Nanobody design against an Ltp-like protein from Gordonia mangrovi

The target is the putative host cell surface-exposed lipoprotein Ltp-like HTH region domain-containing protein from Gordonia mangrovi.

Target sequence, possibly a single domain: MMGMSKQGLIRQLSSDAGDGFSVKDATVAVNHIEQQGDVDWNAEAVEAGQAYLDMMGMSRSGLIQQLTSDAGDQFTLEQATYAADQLGV

Starting nanobody, numbered sequentially rather than by an antibody scheme: EVQLVESGGGLVQAGDSLRLSCTASGRLDSRDLVAWFRQAPGKEREFVSVILWLVGNTDYADSVRGRFSISADSAKNTVYLQMNSLKPEDTAVYYCAVADARTGARASDPSTADHWGQGTQVTVSS

Modelled complex:
Amino acid sequence: MMGMSKQGLIRQLSSDAGDGFSVKDATVAVNHIEQQGDVDWNAEAVEAGQAYLDMMGMSRSGLIQQLTSDAGDQFTLEQATYAADQLGV
Amino acid sequence: EVQLVESGGGLVQAGDSLRLSCTASGRLDSRDLVAWFRQAPGKEREFVSVILWLVGNTDYADSVRGRFSISADSAKNTVYLQMNSLKPEDTAVYYCAVADARTGARASDPSTADHWGQGTQVTVSS
Repeated sequence: MMGMSKQGLIRQLSSDAGDGFSVKDATVAVNHIEQQGDVDWNAEAVEAGQAYLDMMGMSRSGLIQQLTSDAGDQFTLEQATYAADQLGV
Repeated sequence: EVQLVESGGGLVQAGDSLRLSCTASGRLDSRDLVAWFRQAPGKEREFVSVILWLVGNTDYADSVRGRFSISADSAKNTVYLQMNSLKPEDTAVYYCAVADARTGARASDPSTADHWGQGTQVTVSS
């Protein structure tokens, strides 16, 4: 299972195909689990990055673009860079 | 549910170019793969090319690298395969397929595809 960014989780929770929360309510819920220390977004980025590398070859810049895409995974640049470093690309 | 329709196949001469289209009838996620496979008579379906939807990371089979180019037009919900310098060996039925990149499956593995198009025939004469 691929990891999910903060913004990706908010989008998942508030999407028509997801749980159907309002964006405001989804944001509150995700902020709460973040403040509780229940999620490690860097670890999520590594998990997502590993899934992409298992699927196809990618350059460092290709992986970072994939992980930070506004329309897609929406990790921060810092999180995507961390993942690229940890995964050796 | 996503449905895929290929078009653009035909009969061409060796050295010609041809552009295939794969249009999806449903919403694609940026983490979806859109891949082209092909199947020549008496052969197994083989990987040709793949693109990650929207972000656009691509890969190619060695046999087509440098000659074929995959691209996407998100406004038209369509993926293209530009085939240049065609050879008789490229003769096949070409299929597009969609799979979720997040499953950890390899793009070249047809068993991981969620949806397939009906195929479009490409015939390259010498």

Every structure and binding outcome here is a prediction, with no laboratory measurement behind it.

1. The first mutant combines p.Asp59Gly in CDR2 with p.Gly104Ser in CDR3. In the parent sequence, Asp59 grazes the target's Met56 and Gly57, and Gly104 lies at the edge of target Asp54. Predicted binding is reduced, and both changes are dropped. The mutant cannot be placed reliably on the target. One change adds backbone freedom and the other removes it, so either might disturb a loop, but their effects cannot be separated.

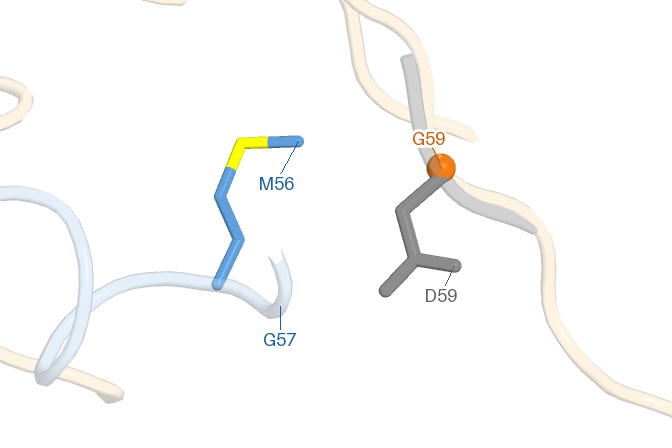
The p.Asp59Gly mutant laid onto the parent's pose near target Met56 and Gly57, with the old side chain gray, the new one orange and target residues blue. Throughout, dashed lines are the polar contacts of just the one model drawn; the text goes by what most predictions agree on, which may be fewer bonds.

2. The change p.Arg102Lys replaces a CDR3 arginine that brushes the target's Met2 and Met4. Predicted affinity is essentially unchanged, so the parent sequence stays. Lys102 retains only a faint contact with Met2. Both side chains are long and positively charged, which probably makes them interchangeable in so loose a contact.

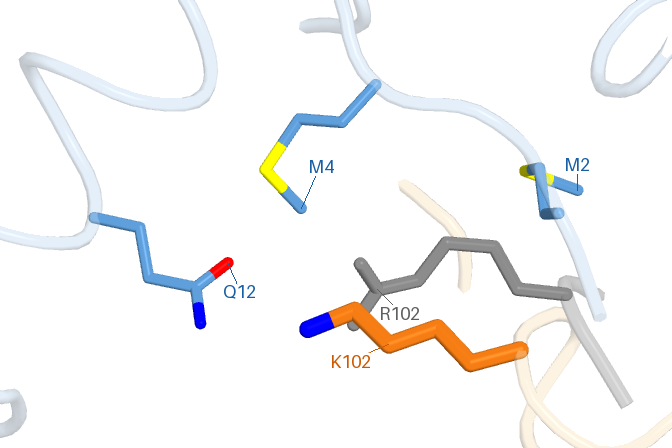
The p.Arg102Lys change with target Met2, Met4 and Gln12.

3. With p.Asp59Ile, the aspartate lying lightly against target Met56 and Gly57 is changed on its own. The mutant is inferior by the score and is set aside. Again no dependable pose emerges. Neither glycine nor isoleucine has fared well here, which suggests that Asp59 matters more than its slight contacts imply, perhaps by supporting the shape of CDR2.

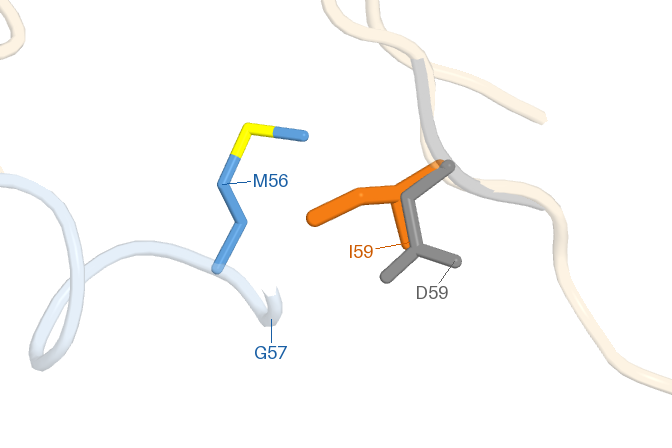
The p.Asp59Ile mutant laid onto the parent's pose, with target Met56 and Gly57.

4. This mutant carries p.Leu52Ile and p.Asn57Glu, both in CDR2. Leu52 rests against the target's Met56 and Gln66, while Asn57 lies against target Met58 and Gly62 and hydrogen-bonds to the Gly62 backbone. Predicted affinity is lower, and neither change is kept. The binding mode is too uncertain to read. Glutamate lacks asparagine's hydrogen-bond donor, and isoleucine branches closer to the backbone than leucine, so either could spoil a close fit.

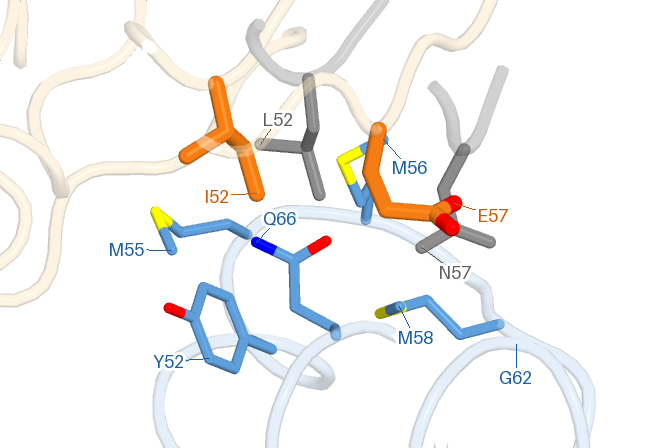
The p.Leu52Ile and p.Asn57Glu changes with target Tyr52, Met55, Met56, Met58, Gly62 and Gln66.

5. Two CDR3 changes come together, p.Thr103His and p.Ala105Gly. Thr103 has no consistent contact with the target, and Ala105 just reaches target Met55. Predicted binding is improved, and this mutant becomes the parent sequence. His103 now brushes Met55, Gly105 skirts target Asp54 and Met55, and the binder's Thr112 comes to rest against Met55. CDR3 may be settling more comfortably around that helical methionine, though neither change can be credited alone.

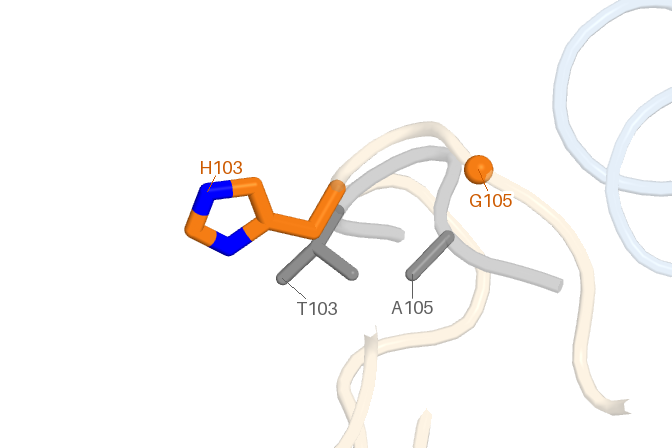
The p.Thr103His and p.Ala105Gly changes, with no target residue close enough to be drawn.

6. In p.Arg106Ile, the residue replaced is a CDR3 arginine in slight contact with the target's Asp54 and Met55. Predicted binding is reduced, so Arg106 stays. The mutant has no trustworthy pose. A positive charge near Asp54 may be useful, or the branched isoleucine may distort the loop; the parent's weak contacts do not settle the question.

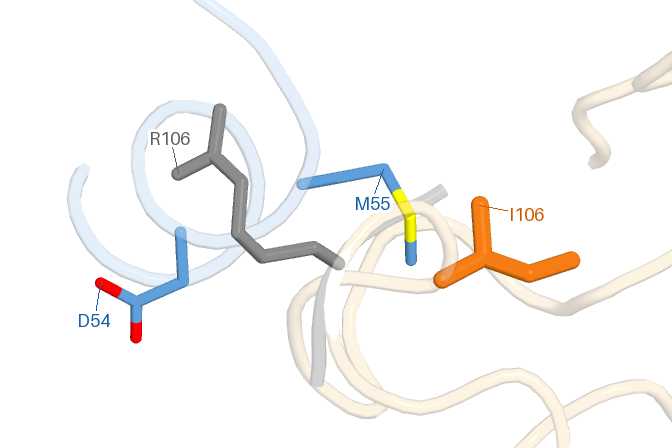
The p.Arg106Ile change with target Asp54 and Met55.

7. The change p.Ala99Phe puts an aromatic ring at the start of CDR3, where alanine makes no lasting contact with the target. Predicted affinity is higher, and the change is carried forward. Phe99 lies against target Met55, while the binder's Ala107 and Thr112 give up their packing there. Binder Leu33 takes over contact with target Met56 from Leu52, and binder Arg31 moves near the like-charged target Arg11. Aromatic rings pair well with methionine's polarizable side chain, and that gain probably outweighs the losses.

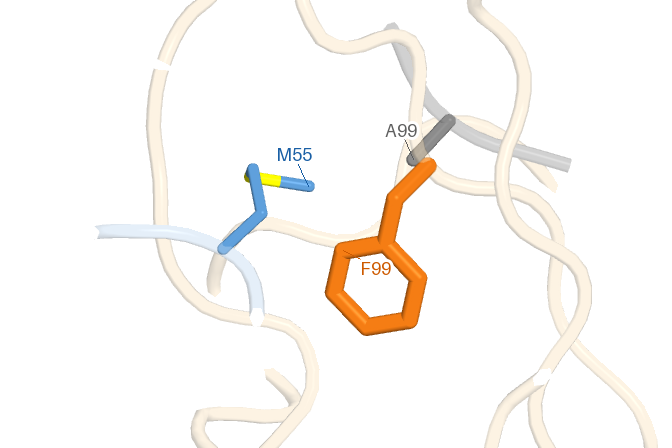
The p.Ala99Phe change with target Met55.

8. Next, p.Asp32His in CDR1 is paired with p.Thr58Asp in CDR2. Asp32 has no regular target contact, and Thr58 grazes target Met56 and Gly57. The pair is superior by the score and enters the parent sequence. His32 still makes no regular contact, and Asp58 only brushes Met56. The larger differences lie nearby: binder Arg31 leaves target Arg11 and Tyr52 and hydrogen-bonds to the backbone of target Gly3, while binder Leu52 regains Met56. The benefit is probably indirect and may include relief of the repulsion between the arginines.

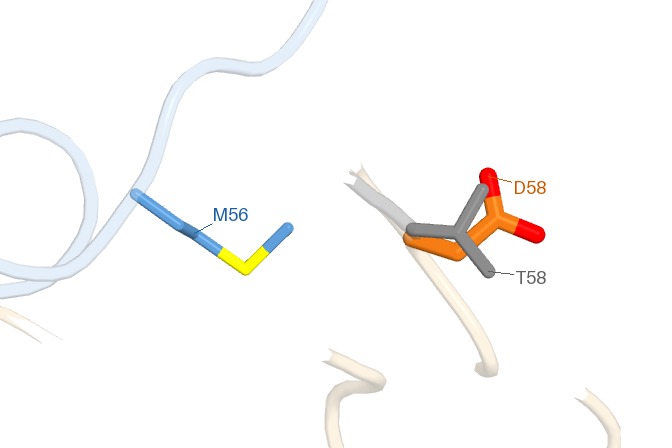
The p.Thr58Asp change with target Met56.

9. With p.Asp58Val, the new aspartate at the fringe of target Met56 becomes a nonpolar residue. Predicted binding is about the same, and Asp58 is retained. Val58 lightly touches target Met56 and Gly57, and binder Asp59 gains a hydrogen bond to the Gly57 backbone. The charge at binder position 58 appears to matter little.

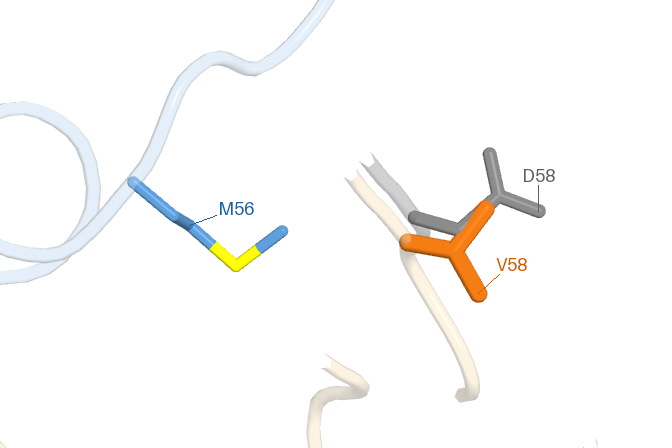
The p.Asp58Val change with target Met56.

10. This mutant joins p.Val55Pro in CDR2 to p.Arg102Tyr in CDR3. Val55 sits against the target's helical Gln65 and Gln66, and Arg102 by now rests on target Met2. Predicted affinity is lower, and the parent sequence stands. Both new residues keep those partners, and hydrogen bonds even appear from binder Ser30 to target Asp73, and from binder Asn57 and the Leu54 backbone to Gln66. The contacts do not explain the decline, although strain from proline or the lost positive charge could contribute.

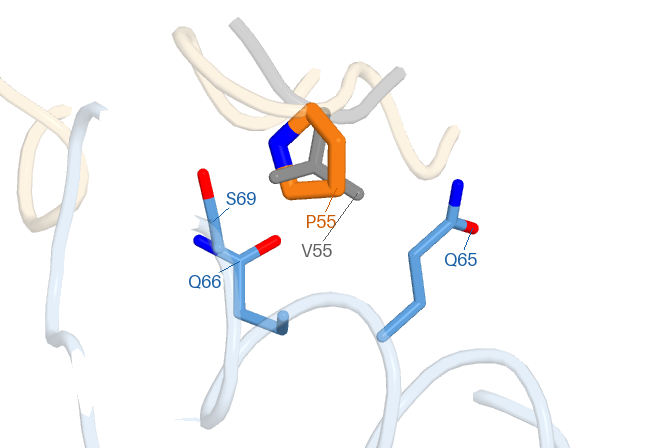
The p.Val55Pro change with target Gln65, Gln66 and Ser69.

11. The change p.Leu54Gln makes a polar residue of a CDR2 leucine that only skims target Ala71. Predicted binding is effectively unchanged, and the change is not adopted. Gln54 skims Ala71 in the same way, and binder Asn57 adds a hydrogen bond to target Gln66. This side chain probably lies too far out for its polarity to count.

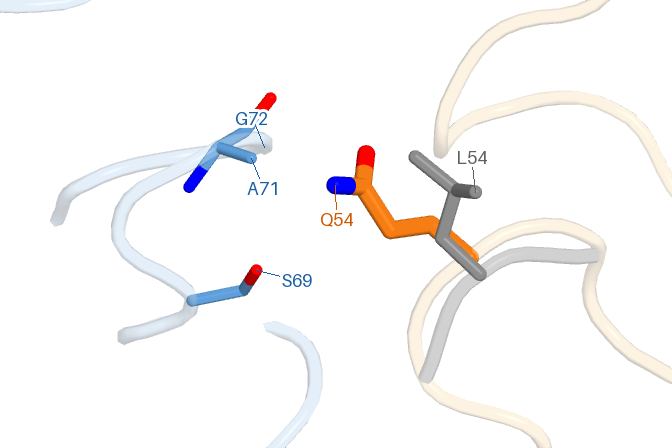
The p.Leu54Gln change with target Ser69, Ala71 and Gly72.

12. Here p.Asn57Ser accompanies p.Ala101Asp. Asn57 contacts target Gly62 and hydrogen-bonds to its backbone, while Ala101 in CDR3 nestles against target Met2 and Tyr52. Predicted binding is sharply reduced, and both changes are discarded. Ser57 loses the hydrogen bond and only grazes target Met56, Met58 and Gly62. Asp101 lies against target Ala51, Tyr52 and Met55, and binder Arg31 trades its contacts with target Met2, Gly3 and Asp73 for Tyr52. A carboxylate in these largely nonpolar surroundings is probably costly, as is the lost backbone bond, but their shares are unknown.

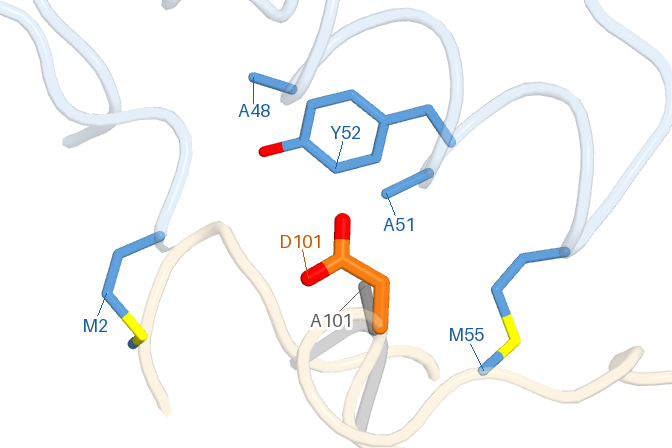
The p.Ala101Asp change with target Met2, Ala48, Ala51, Tyr52 and Met55.

13. The change p.Arg31Met replaces a CDR1 arginine that lies along target Met2, hydrogen-bonds to the Gly3 backbone and forms a salt bridge with Asp73. The mutant is inferior by the score, so Arg31 remains. Met31 preserves only the Met2 contact. Methionine can mimic arginine's nonpolar stem but not its charged tip, which likely accounts for the loss.

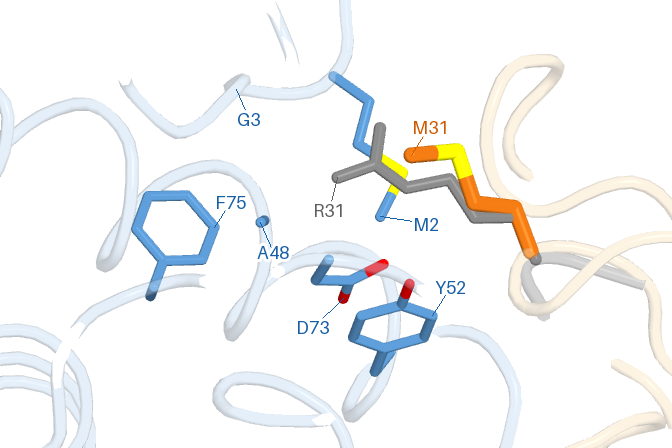
The p.Arg31Met change with target Met2, Gly3, Ala48, Tyr52, Asp73 and Phe75.

14. With p.Asp58Thr, the aspartate brushing target Met56 reverts to the starting residue. Predicted affinity holds level, and the parent sequence keeps Asp58. Thr58 grazes target Met56 and Gly57, binder Asp59 bonds to the Gly57 backbone, and binder Leu52 reaches target Met58. Because the reversion leaves His32 in place at no clear cost, the gain in mutant 8 probably comes mainly from p.Asp32His.

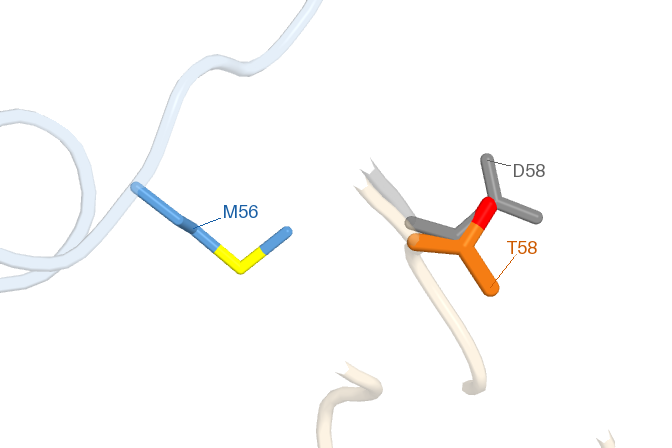
The p.Asp58Thr change with target Met56.

15. In p.Ser30His, the CDR1 residue replaced holds target Gln66 through a backbone hydrogen bond. Predicted binding is improved, and this mutant becomes the parent sequence. His30 keeps that bond, lies against the target's loop residues Gly72 and Asp73, and hydrogen-bonds to Asp73. In CDR2, Leu52 gains target Met58, Val55 gains target Ala71, and Asn57 bonds to Gln66. Binder Arg31 loses its Gly3 bond and Asp73 salt bridge. The imidazole probably compensates by offering that loop both a flat surface and a polar partner.

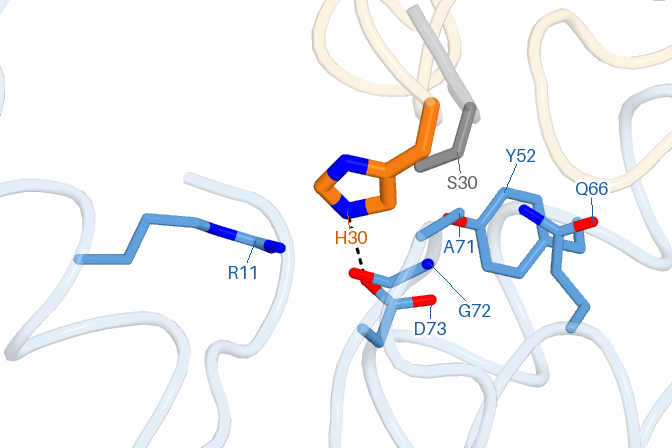
The p.Ser30His change with target Arg11, Tyr52, Gln66, Ala71, Gly72 and Asp73.

16. The change p.Gly105Leu adds a bulky side chain where CDR3 passes lightly over target Asp54 and Met55. Predicted affinity is far lower, and glycine is kept. Leu105 makes the same faint contacts, and binder Ala101 loses target Met2. A restored salt bridge from binder Arg31 to target Asp73 and a bond from binder Asp59 to the target Gly57 backbone do not compensate. The loop may need glycine's flexibility or small size.

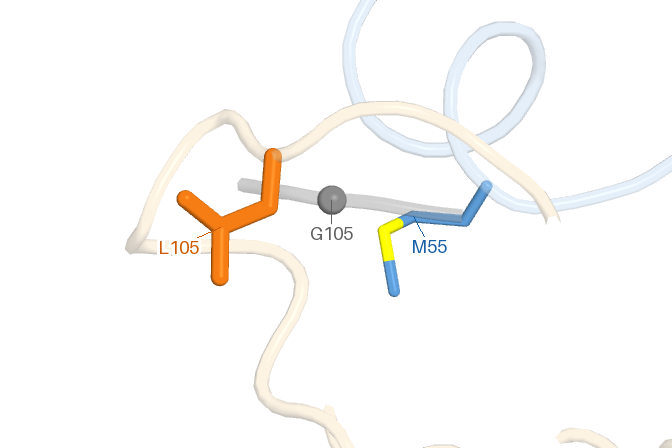
The p.Gly105Leu change with target Met55.

17. With p.Gly105Ser, the same glycine beside target Asp54 and Met55 receives a small polar side chain. Predicted binding is greatly reduced, and the parent sequence is retained. Ser105 rests against Met55, so the contacts give no evident reason. Since both a small polar and a large nonpolar residue fare badly, a backbone conformation that favors glycine is a plausible explanation. That would also fit the gain in mutant 5, which replaces alanine here.

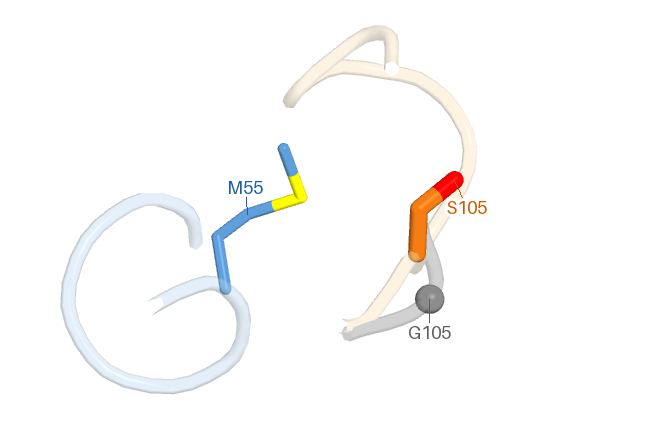
The p.Gly105Ser change with target Met55.

The best design is mutant 15, carrying p.Ser30His, p.Asp32His, p.Thr58Asp, p.Ala99Phe, p.Thr103His and p.Ala105Gly. Its predicted binding is far better than that of the starting nanobody, and its interface is modelled with confidence.

Final sequence: EVQLVESGGGLVQAGDSLRLSCTASGRLDHRHLVAWFRQAPGKEREFVSVILWLVGNDDYADSVRGRFSISADSAKNTVYLQMNSLKPEDTAVYYCAVFDARHGGRASDPSTADHWGQGTQVTVSS

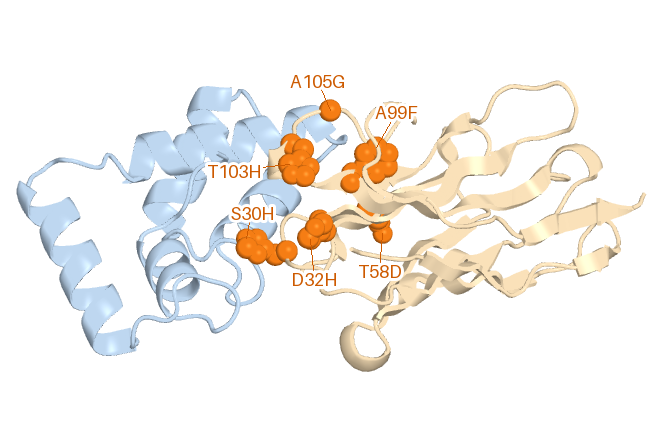
The whole final complex, with the target pale blue, the binder pale orange and the side chains that differ from the start as orange spheres.

The predictions favor nonpolar cover for the target's methionines. Target Met55 takes the binder's aromatic Phe99, along with Leu33 and a backbone-to-backbone hydrogen bond from Ala107. Binder Leu33, Val50 and Leu52 cover target Met56, and Leu52 extends to target Tyr52, Met58 and Gln66. Target Met2 lies against the small binder Ala101 and the long side chains of binder Arg31 and Arg102.

At the polar sites, the predictions favor histidine at binder position 30 for target Gly72 and Asp73, and asparagine at 57 for target Gln66 and the Gly62 backbone, with binder Val55 against target Gln65, Gln66 and Ala71. They also favor keeping the binder's Gly105, Asp59, Arg106 and probably His32, despite slight or absent contacts. Binder positions 54 and 58 tolerate the changes tried, as does 102 with lysine. The predictions argue against leucine or serine at 105, isoleucine at 59 or 106 and methionine at 31. On evidence from paired changes only, they also discourage aspartate at 101, proline at 55 and replacing Asn57. Extra hydrogen bonds alone are a poor guide, since several mutants gain them with no improvement in predicted binding.